Substitutions in a nanobody designed against a DUF6894 protein

The starting design is a 124-residue nanobody with no reliably predicted position on its target, a DUF6894 domain-containing protein from Hyphomicrobiales. All structures and binding effects described here are computed and would need confirming by experiment.

The target sequence is: MARYYFDLHNGEGPTRDEHGTELKSREDIPKELTRILLDVARDELPAGDRMTIAITVRDESGDPVTVASLVFNNEWLDVLR

The starting nanobody sequence is: EVQLVESGGGVVQPGGSLRLSCAASGFIIARRVMYWYRQAAGIERELIASISPDGSTNYADSVKGRFTISRDNSENTMYLQMNSLRAEDTGLYYCVKPLYDRGTGDGSSANLHWGQGTLVTVSS

Predicted structure:
């Protein structure tokens, strides 16, 4: 078990995770990243044509371990004509 | 976009009751853990109640037995029924949604959407 910190970046500036989440191993980080990204996206996607969500994961020493992002772009092709 | 609009605050005598409402838009309230926080002057914001998607509720000891959190999923609205009000319950009451669920339900989320707050004043 180790504790990891998931800092969220969603256009309003970074939101630092001061609580953290205990995971059985580092191999669980991608699963938790995916869950959080999709959870945030579920609320934010209906609101617009563009969305970028990024998460930086830090270990207990405060060092970054990984970063993941989800990007959505909707472009209406019939107005480009 | 997520919007949380509180209402129902006011002035009430000790022992009285109030019902606060939180109208939510931009998400489905029943799919998220939702919170009520309050803030008295000069004090940090306090988590006082939570409701989970499965209907489970938790309360701070200071309000347990007096306050009841609930929701109406068809109206996308959360409520706080406050009974037996005391002077120390005076404060600004916030409806709060986490940006994502941590799965714990204890209000230990670093990333929260806050409503504007509704003022409750309990005075004799």
């Amino acid at each position: 078990m180790a504790r990891y910190y998931f800092d969220l970046h969603n256009g309003e500036g970074p939101t630092r995770d001061e609580h953290g989440t205990e995971l059985k191993s580092r191999e669980d980080i991608p699963k938790e990243l995916t869950r959080i990204l999709l959870d945030v996206a579920r609320d934010e996607l209906p609101a617009g044509d563009r969305m970028t969500i990024a998460i930086t994961v830090r270990d207990e020493s405060g060092d970054p371990v990984t970063v993941a992002s989800l990007v959505f772009n909707n472009e209406w092709l019939d107005v480009l004509r | 976009e997520v919007q949380l609009v509180e209402s129902g605050g006011g002035v009430v005598q000790p022992g009285g009751s109030l019902r606060l409402s939180c109208a939510a838009s931009g998400f489905i309230i029943a799919r998220r853990v939702m919170y009520w926080y309050r803030q008295a002057a000069g004090i940090e914001r306090e988590l006082i109640a939570s409701i989970s998607p499965d209907g489970s509720t938790n309360y701070a000891d200071s309000v347990k037995g007096r306050f009841t959190i609930s929701r109406d999923n068809s109206e996308n609205t959360m409520y706080l029924q406050m009974n037996s009000l005391r002077a120390e319950d005076t404060g600004l009451y916030y409806c709060v949604k986490p940006l994502y669920d941590r799965g714990t339900g204890d209000g230990s989320s670093a990333n929260l959407h806050w409503g504007q707050g509704t003022l409750v004043t309990v005075s004799s």

Residues are numbered sequentially along each chain, without an antibody numbering scheme. Substitutions are always in the nanobody, and each design is made from and compared with the parent sequence, meaning the best design so far.

The first design makes Asp101Lys, reversing a charge in CDR3, the third binding loop, where the aspartate has no assignable partner. Binding after this substitution is predicted to be weaker. The nanobody's placement stays uncertain, so contacts cannot explain the result, and the parent sequence is kept.

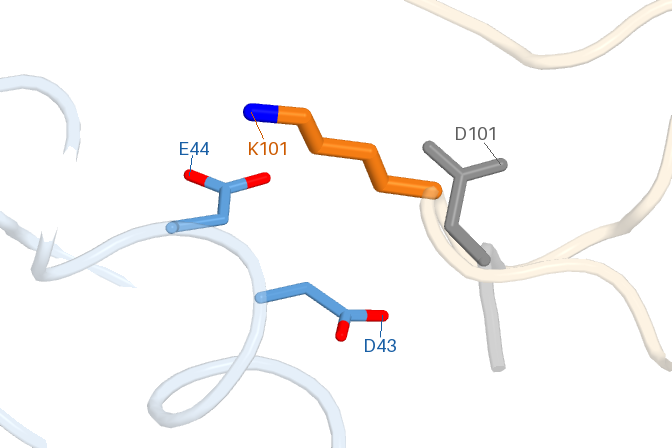
Asp101Lys is shown near target Asp43 and Glu44, with the old binder laid onto the new pose, the old side chain gray, the new one orange and target residues blue. Dashes in these pictures mark polar contacts in a single prediction; some don't hold up in repeat predictions, and the text doesn't count them.

Leu99Met/Asp101Arg pairs a more flexible hydrophobic side chain with another charge reversal, at positions without known contacts. The computation gives weaker binding to the target. No dependable pose emerges, and the pair is dropped.

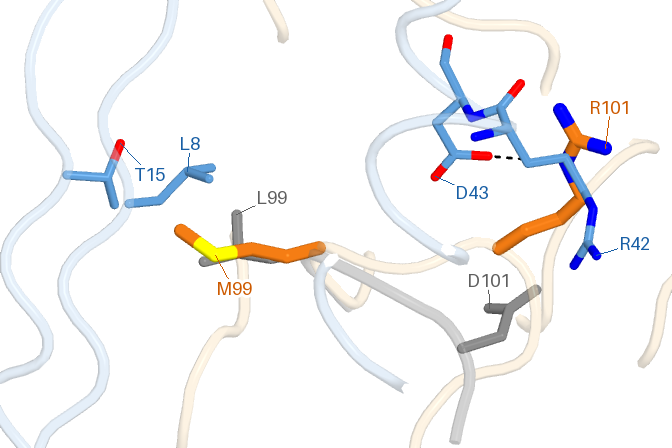
Leu99Met/Asp101Arg is shown near target Leu8, Thr15, Arg42 and Asp43, with the old binder laid onto the new pose.

Arg102Tyr/Ser108Thr trades a positive charge for an aromatic ring and adds a methyl group, at CDR3 positions whose partners are undefined. Where these substitutions are made, predicted affinity slips. The complex remains unresolved, and neither is kept.

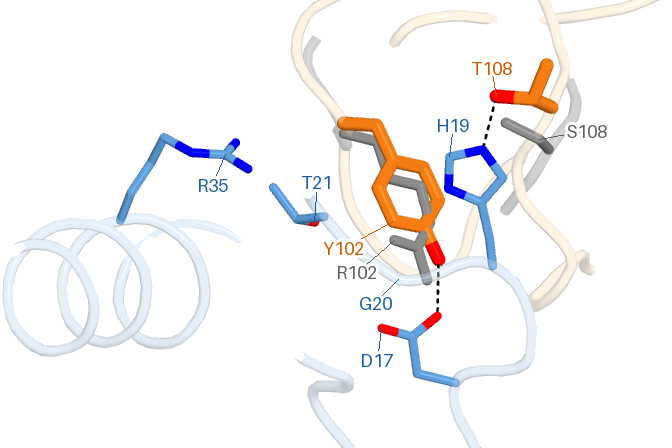
Arg102Tyr/Ser108Thr is shown with target Asp17, His19, Gly20, Thr21 and Arg35.

Phe27Ile/Asp101Tyr removes a ring from CDR1 and adds one to CDR3, again without established contacts. Binding after this pair is expected to be weaker. There is still no reliable structure to interpret, and the parent sequence stands.

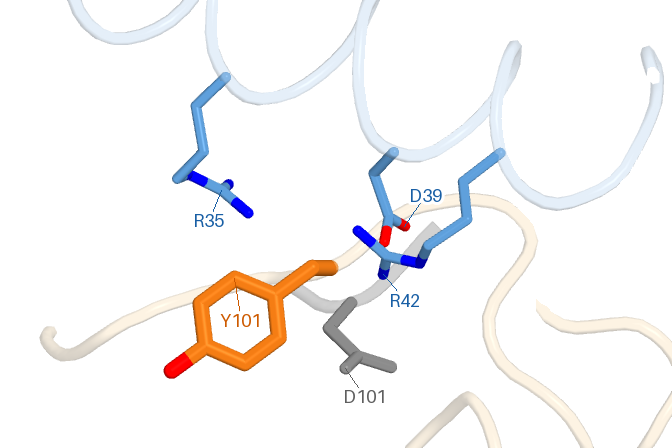
Asp101Tyr is shown with target Arg35, Asp39 and Arg42.

Tyr100Leu replaces a CDR3 aromatic residue, as yet unplaced on the target, with a smaller aliphatic one. The computed result is weaker binding. The tyrosine may contribute something that leucine cannot, although no firm pose shows what, and it is retained.

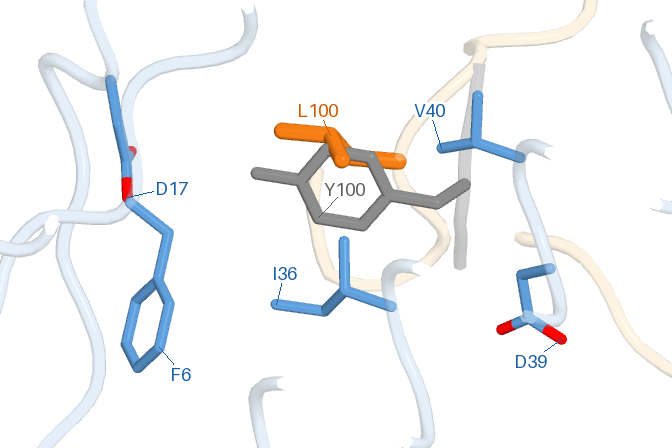
Tyr100Leu is shown with target Phe6, Asp17, Ile36, Asp39 and Val40.

Asp106Gln exchanges a CDR3 carboxylate with no defined partner for a longer, neutral amide. With this substitution, predicted affinity climbs. The nanobody now takes a credible position, with Gln106 resting against target His19. The site includes target Asp17, Asp39, Asp43 and Glu44, so shedding a negative charge plausibly eases the approach. This design becomes the parent sequence.

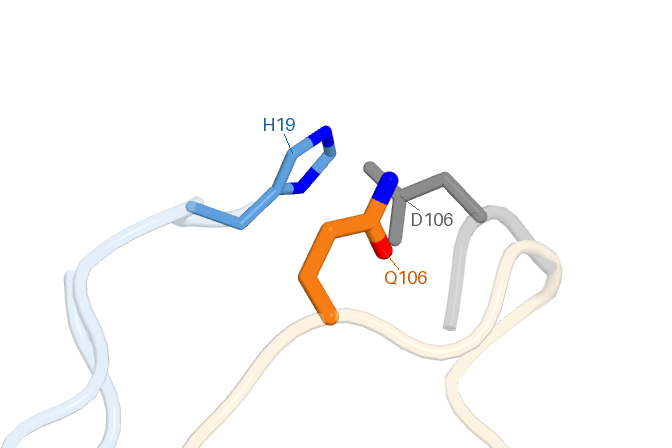
Asp106Gln is shown near target His19, with the old binder laid onto the new pose.

Pro53Glu/Asn111Phe changes a CDR2 proline that makes no consistent target contact and a CDR3 asparagine lying against target Thr15. Binding after this pair is predicted to be much weaker, and the placement becomes uncertain. Phenylalanine may be too bulky beside Thr15, or glutamate may disturb CDR2, but the effects cannot be separated. Both are discarded.

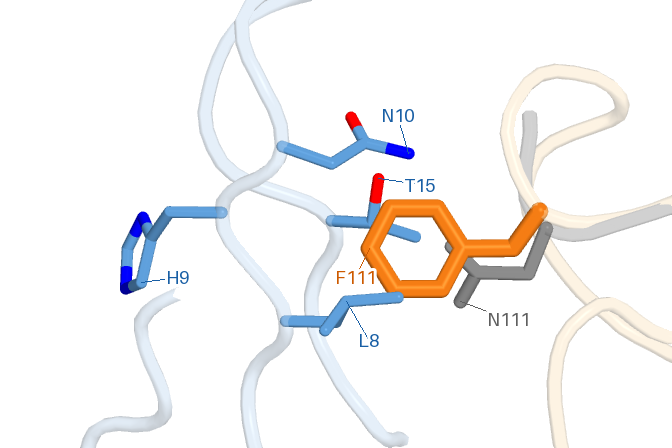
Asn111Phe is overlaid on the parent pose near target Leu8, His9, Asn10 and Thr15.

Asp101Asn/Gln106Pro alters two contacting residues in CDR3. Asp101 forms a backbone hydrogen bond to target Arg35 and lies near the negatively charged target Asp39, while Gln106 touches target His19. The computation gives much tighter binding. Asn101 makes backbone hydrogen bonds to both Arg35 and Asp39, Pro106 has no persistent target contact, and nanobody Arg31 now leans on target Arg42.

Asparagine probably relieves repulsion from Asp39 while preserving the size of aspartate. Size may matter because the earlier designs with lysine, arginine or tyrosine here also removed the negative charge, yet fared worse. Proline may stiffen the loop, however, so neither substitution can take sole credit. Both enter the parent sequence.

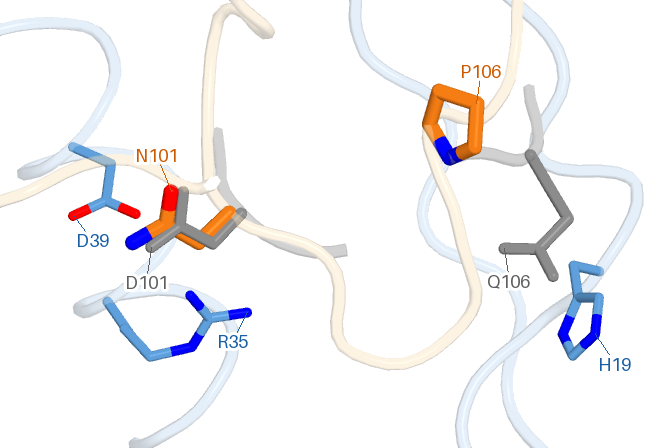
Asp101Asn/Gln106Pro is shown with target His19, Arg35 and Asp39.

Gly26Tyr/Phe27Leu changes adjacent CDR1 residues: the glycine grazes target Asp43, and the phenylalanine packs against it. Where this pair is introduced, modelled affinity falls sharply, and no reliable pose remains. Losing either the glycine's flexibility or the ring's packing could be responsible. The parent sequence is kept.

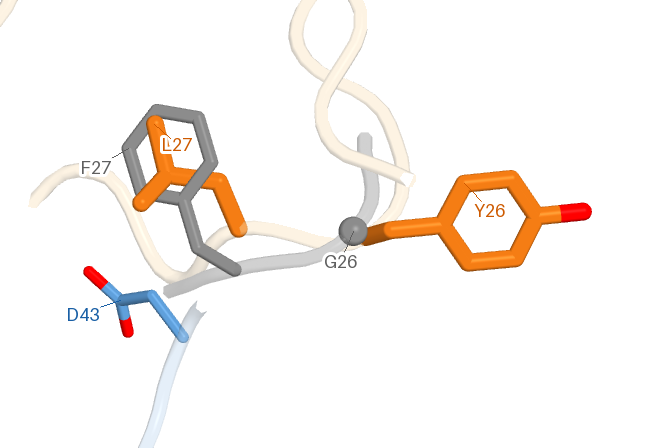
Gly26Tyr/Phe27Leu is overlaid on the parent pose near target Asp43.

Arg32Lys/Arg102Lys exchanges two arginines for lysines. Arg32, in CDR1, forms salt bridges with target Asp39 and Asp43, and also packs against Asp39 and hydrogen bonds to its backbone. Arg102 forms a salt bridge with target Asp17. Binding after the exchange is predicted to be weaker. The lysines keep the salt bridges and the hydrogen bond, but the packing against Asp39 disappears. Arginine's broad guanidinium group may therefore offer a fit that charge alone does not, and both arginines stay.

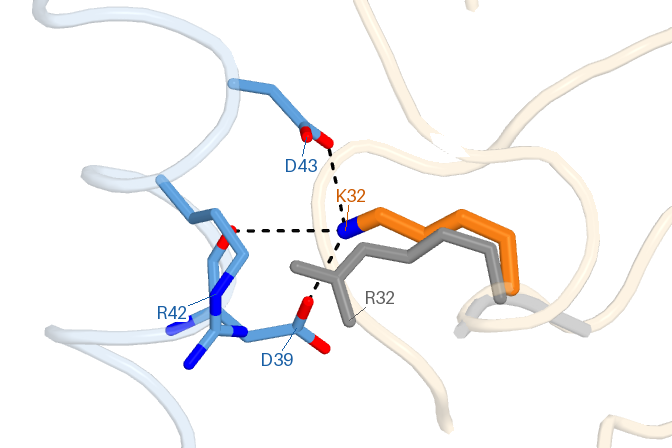
Arg32Lys is shown with target Asp39, Arg42 and Asp43.

Tyr100Met/His113Tyr replaces the tyrosine nestled among target Leu8, Ile36, Asp39 and Val40, along with a CDR3 histidine that hydrogen bonds to target Glu44. Computed binding is much weaker, and the nanobody cannot be placed with confidence. Methionine may cover this largely hydrophobic patch less well than a ring, although the loss of histidine could also matter. Neither substitution is kept.

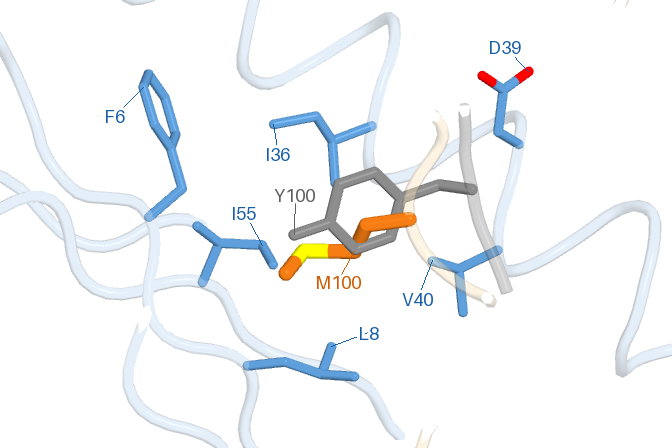
Tyr100Met is shown with target Phe6, Leu8, Ile36, Asp39, Val40 and Ile55.

Tyr100Leu/Thr104Leu changes the same tyrosine and a CDR3 threonine that only brushes target Gly20. With these substitutions, predicted affinity drops steeply and the pose becomes unreliable. Tyr100Leu alone was also unfavorable in the starting design, which points toward the lost ring without clearing Leu104. The pair is dropped.

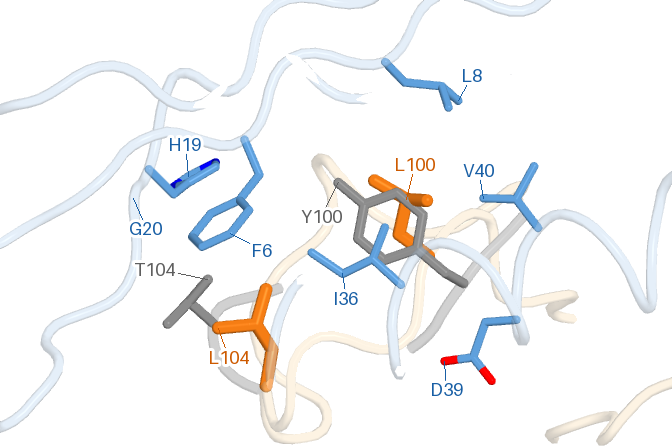
Tyr100Leu/Thr104Leu is shown with target Phe6, Leu8, His19, Gly20, Ile36, Asp39 and Val40.

Tyr100Ile/Thr104Leu puts a beta-branched residue in place of the tyrosine on the hydrophobic patch and repeats the substitution beside target Gly20. Binding after this pair is expected to be much weaker, with no settled placement. Hydrophobic character alone seems insufficient at position 100, though Leu104 again complicates the reading. The parent sequence stands.

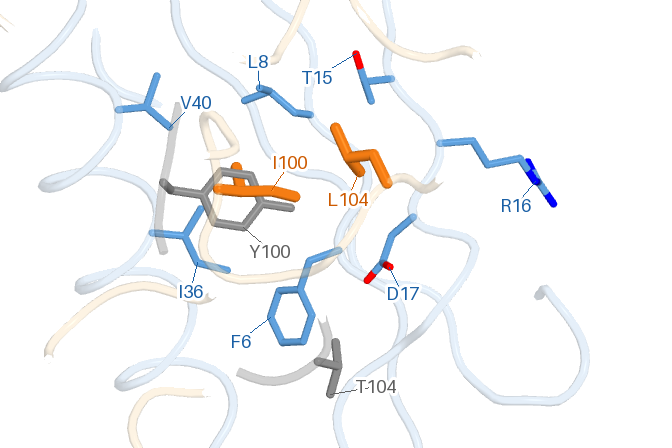
Tyr100Ile/Thr104Leu is shown with target Phe6, Leu8, Thr15, Arg16, Asp17, Ile36 and Val40.

Phe27Arg replaces the ring lying against target Asp43 with a positive side chain. The computation gives much weaker binding. Arg27 finds no stable partner, while nanobody Ile28 now packs against Asp43, Arg31 forms a salt bridge with it, and Leu99 meets target Leu8. These new contacts apparently fail to make up for the ring, which may help seat CDR1. Phe27 is retained.

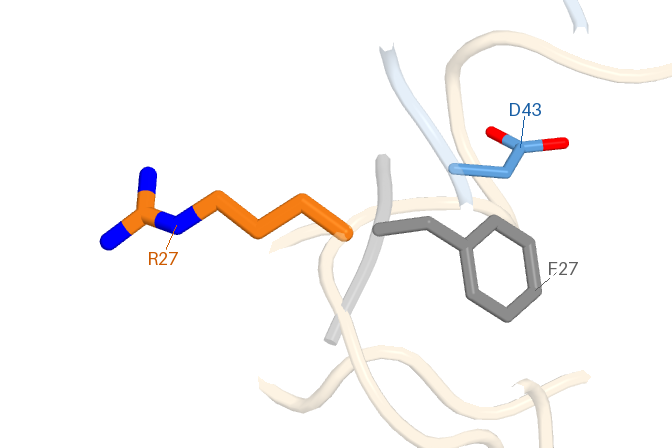
Phe27Arg is shown with target Asp43.

Asn111Leu swaps the amide resting on target Thr15 for a nonpolar group of similar size. Where this substitution is made, modelled affinity falls markedly and the placement is no longer dependable. Together with the earlier phenylalanine design, this suggests that polarity matters here, although packing against Thr15 does not itself explain why. Asn111 stays.

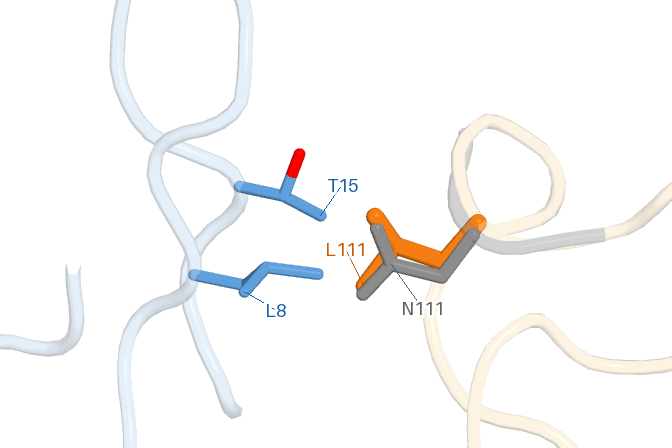
Asn111Leu is overlaid on the parent pose near target Leu8 and Thr15.

Asn101Tyr enlarges the residue that makes backbone hydrogen bonds to target Arg35 and Asp39. Binding after this substitution is predicted to be much weaker, without a trustworthy pose. A large side chain may keep the loop from approaching the target helix, in line with the earlier designs at this position. Asn101 is kept.

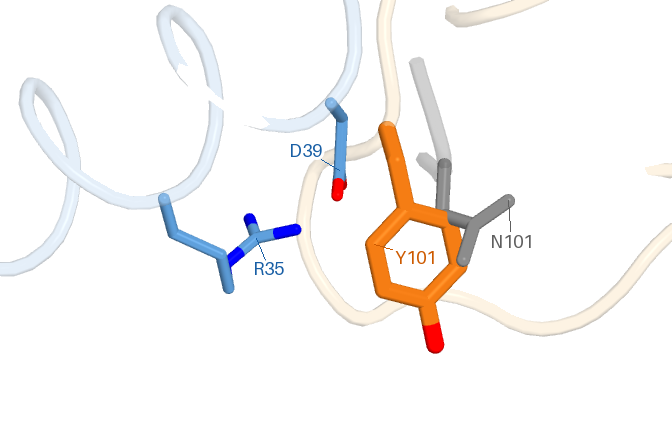
Asn101Tyr is shown with target Arg35 and Asp39.

Leu99Tyr/Thr104Asn changes the leucine packed against target Glu44 and the threonine grazing target Gly20. The computed result is much weaker binding. Tyr99 lies against target Leu8 and Asn10 instead of Glu44, and Asn104 makes only glancing contact with target His19 and Gly20. The redirected ring may unsettle CDR3, but its effect is not isolated. Both substitutions are discarded.

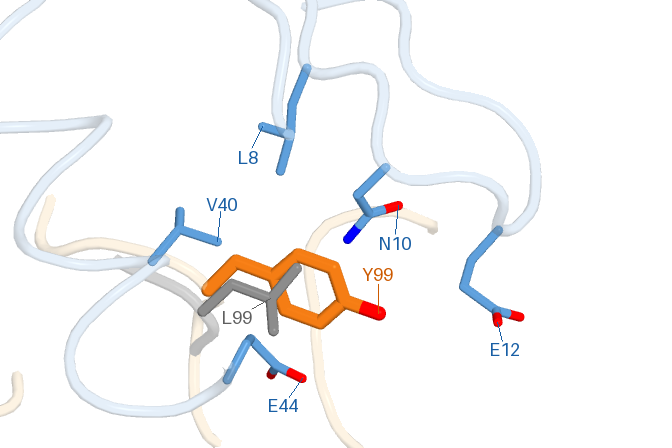
Leu99Tyr is shown with target Leu8, Asn10, Glu12, Val40 and Glu44.

Phe27His puts a smaller, polar ring in place of the one resting on target Asp43. With this substitution, predicted affinity drops sharply, and no clear pose remains. As with arginine, the likely cost is the loss of phenylalanine's broad nonpolar face. The parent sequence is kept.

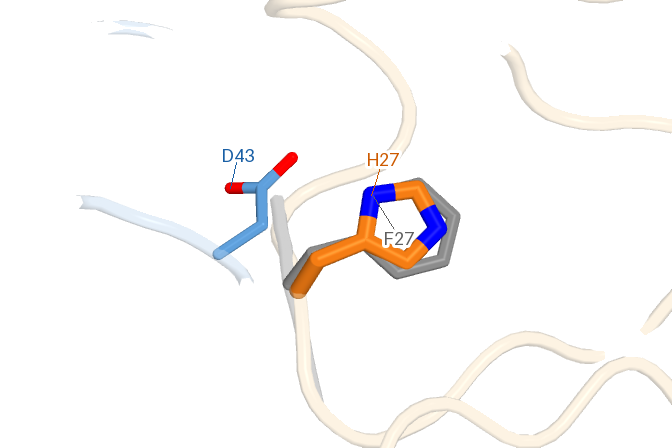
Phe27His is overlaid on the parent pose near target Asp43.

The best design overall carries Asp101Asn/Asp106Pro relative to the start, with position 106 reached by way of glutamine. It is predicted to bind far more strongly than the starting design, and its interface is modelled with moderate confidence.

Its sequence is: EVQLVESGGGVVQPGGSLRLSCAASGFIIARRVMYWYRQAAGIERELIASISPDGSTNYADSVKGRFTISRDNSENTMYLQMNSLRAEDTGLYYCVKPLYNRGTGPGSSANLHWGQGTLVTVSS

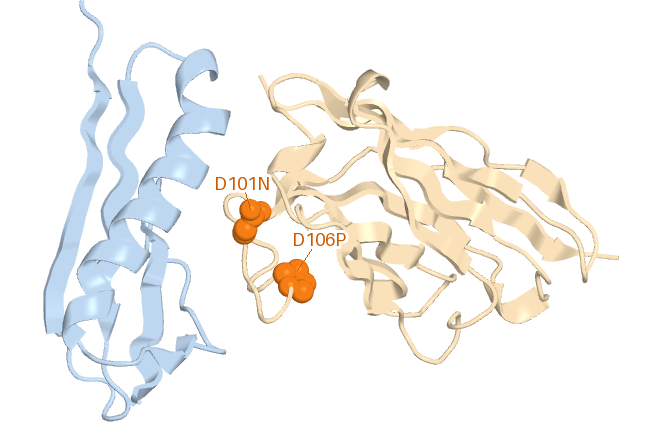
The final complex is shown with the target pale blue, the nanobody pale orange and the side chains that differ from the start as orange spheres.

For this target, the predictions favor a binder that covers a hydrophobic patch and complements the acidic residues around it. Nanobody Tyr100 supplies an aromatic ring against target Leu8, Ile36 and Val40, and Phe27 supplies a nonpolar ring against target Asp43. Arginines at positions 32 and 102, preferred as a pair to lysines, engage target Asp39 and Asp43, and target Asp17, respectively. Position 101 appears to suit a small, neutral residue beside the target helix, and position 106 does better in designs with glutamine or proline than with aspartate. Asn111 is favored against target Thr15, while Leu99 and His113 meet target Glu44, although neither of those two is tested alone.

The predictions argue against acidic residues at positions 101 and 106, large side chains at 101, aliphatic replacements for Tyr100, polar or charged replacements for Phe27, and hydrophobic replacements for Asn111. Acidic as the site is, added positive charge at position 27 or 101 is also disfavored, which suggests that charge helps only where the side chain fits.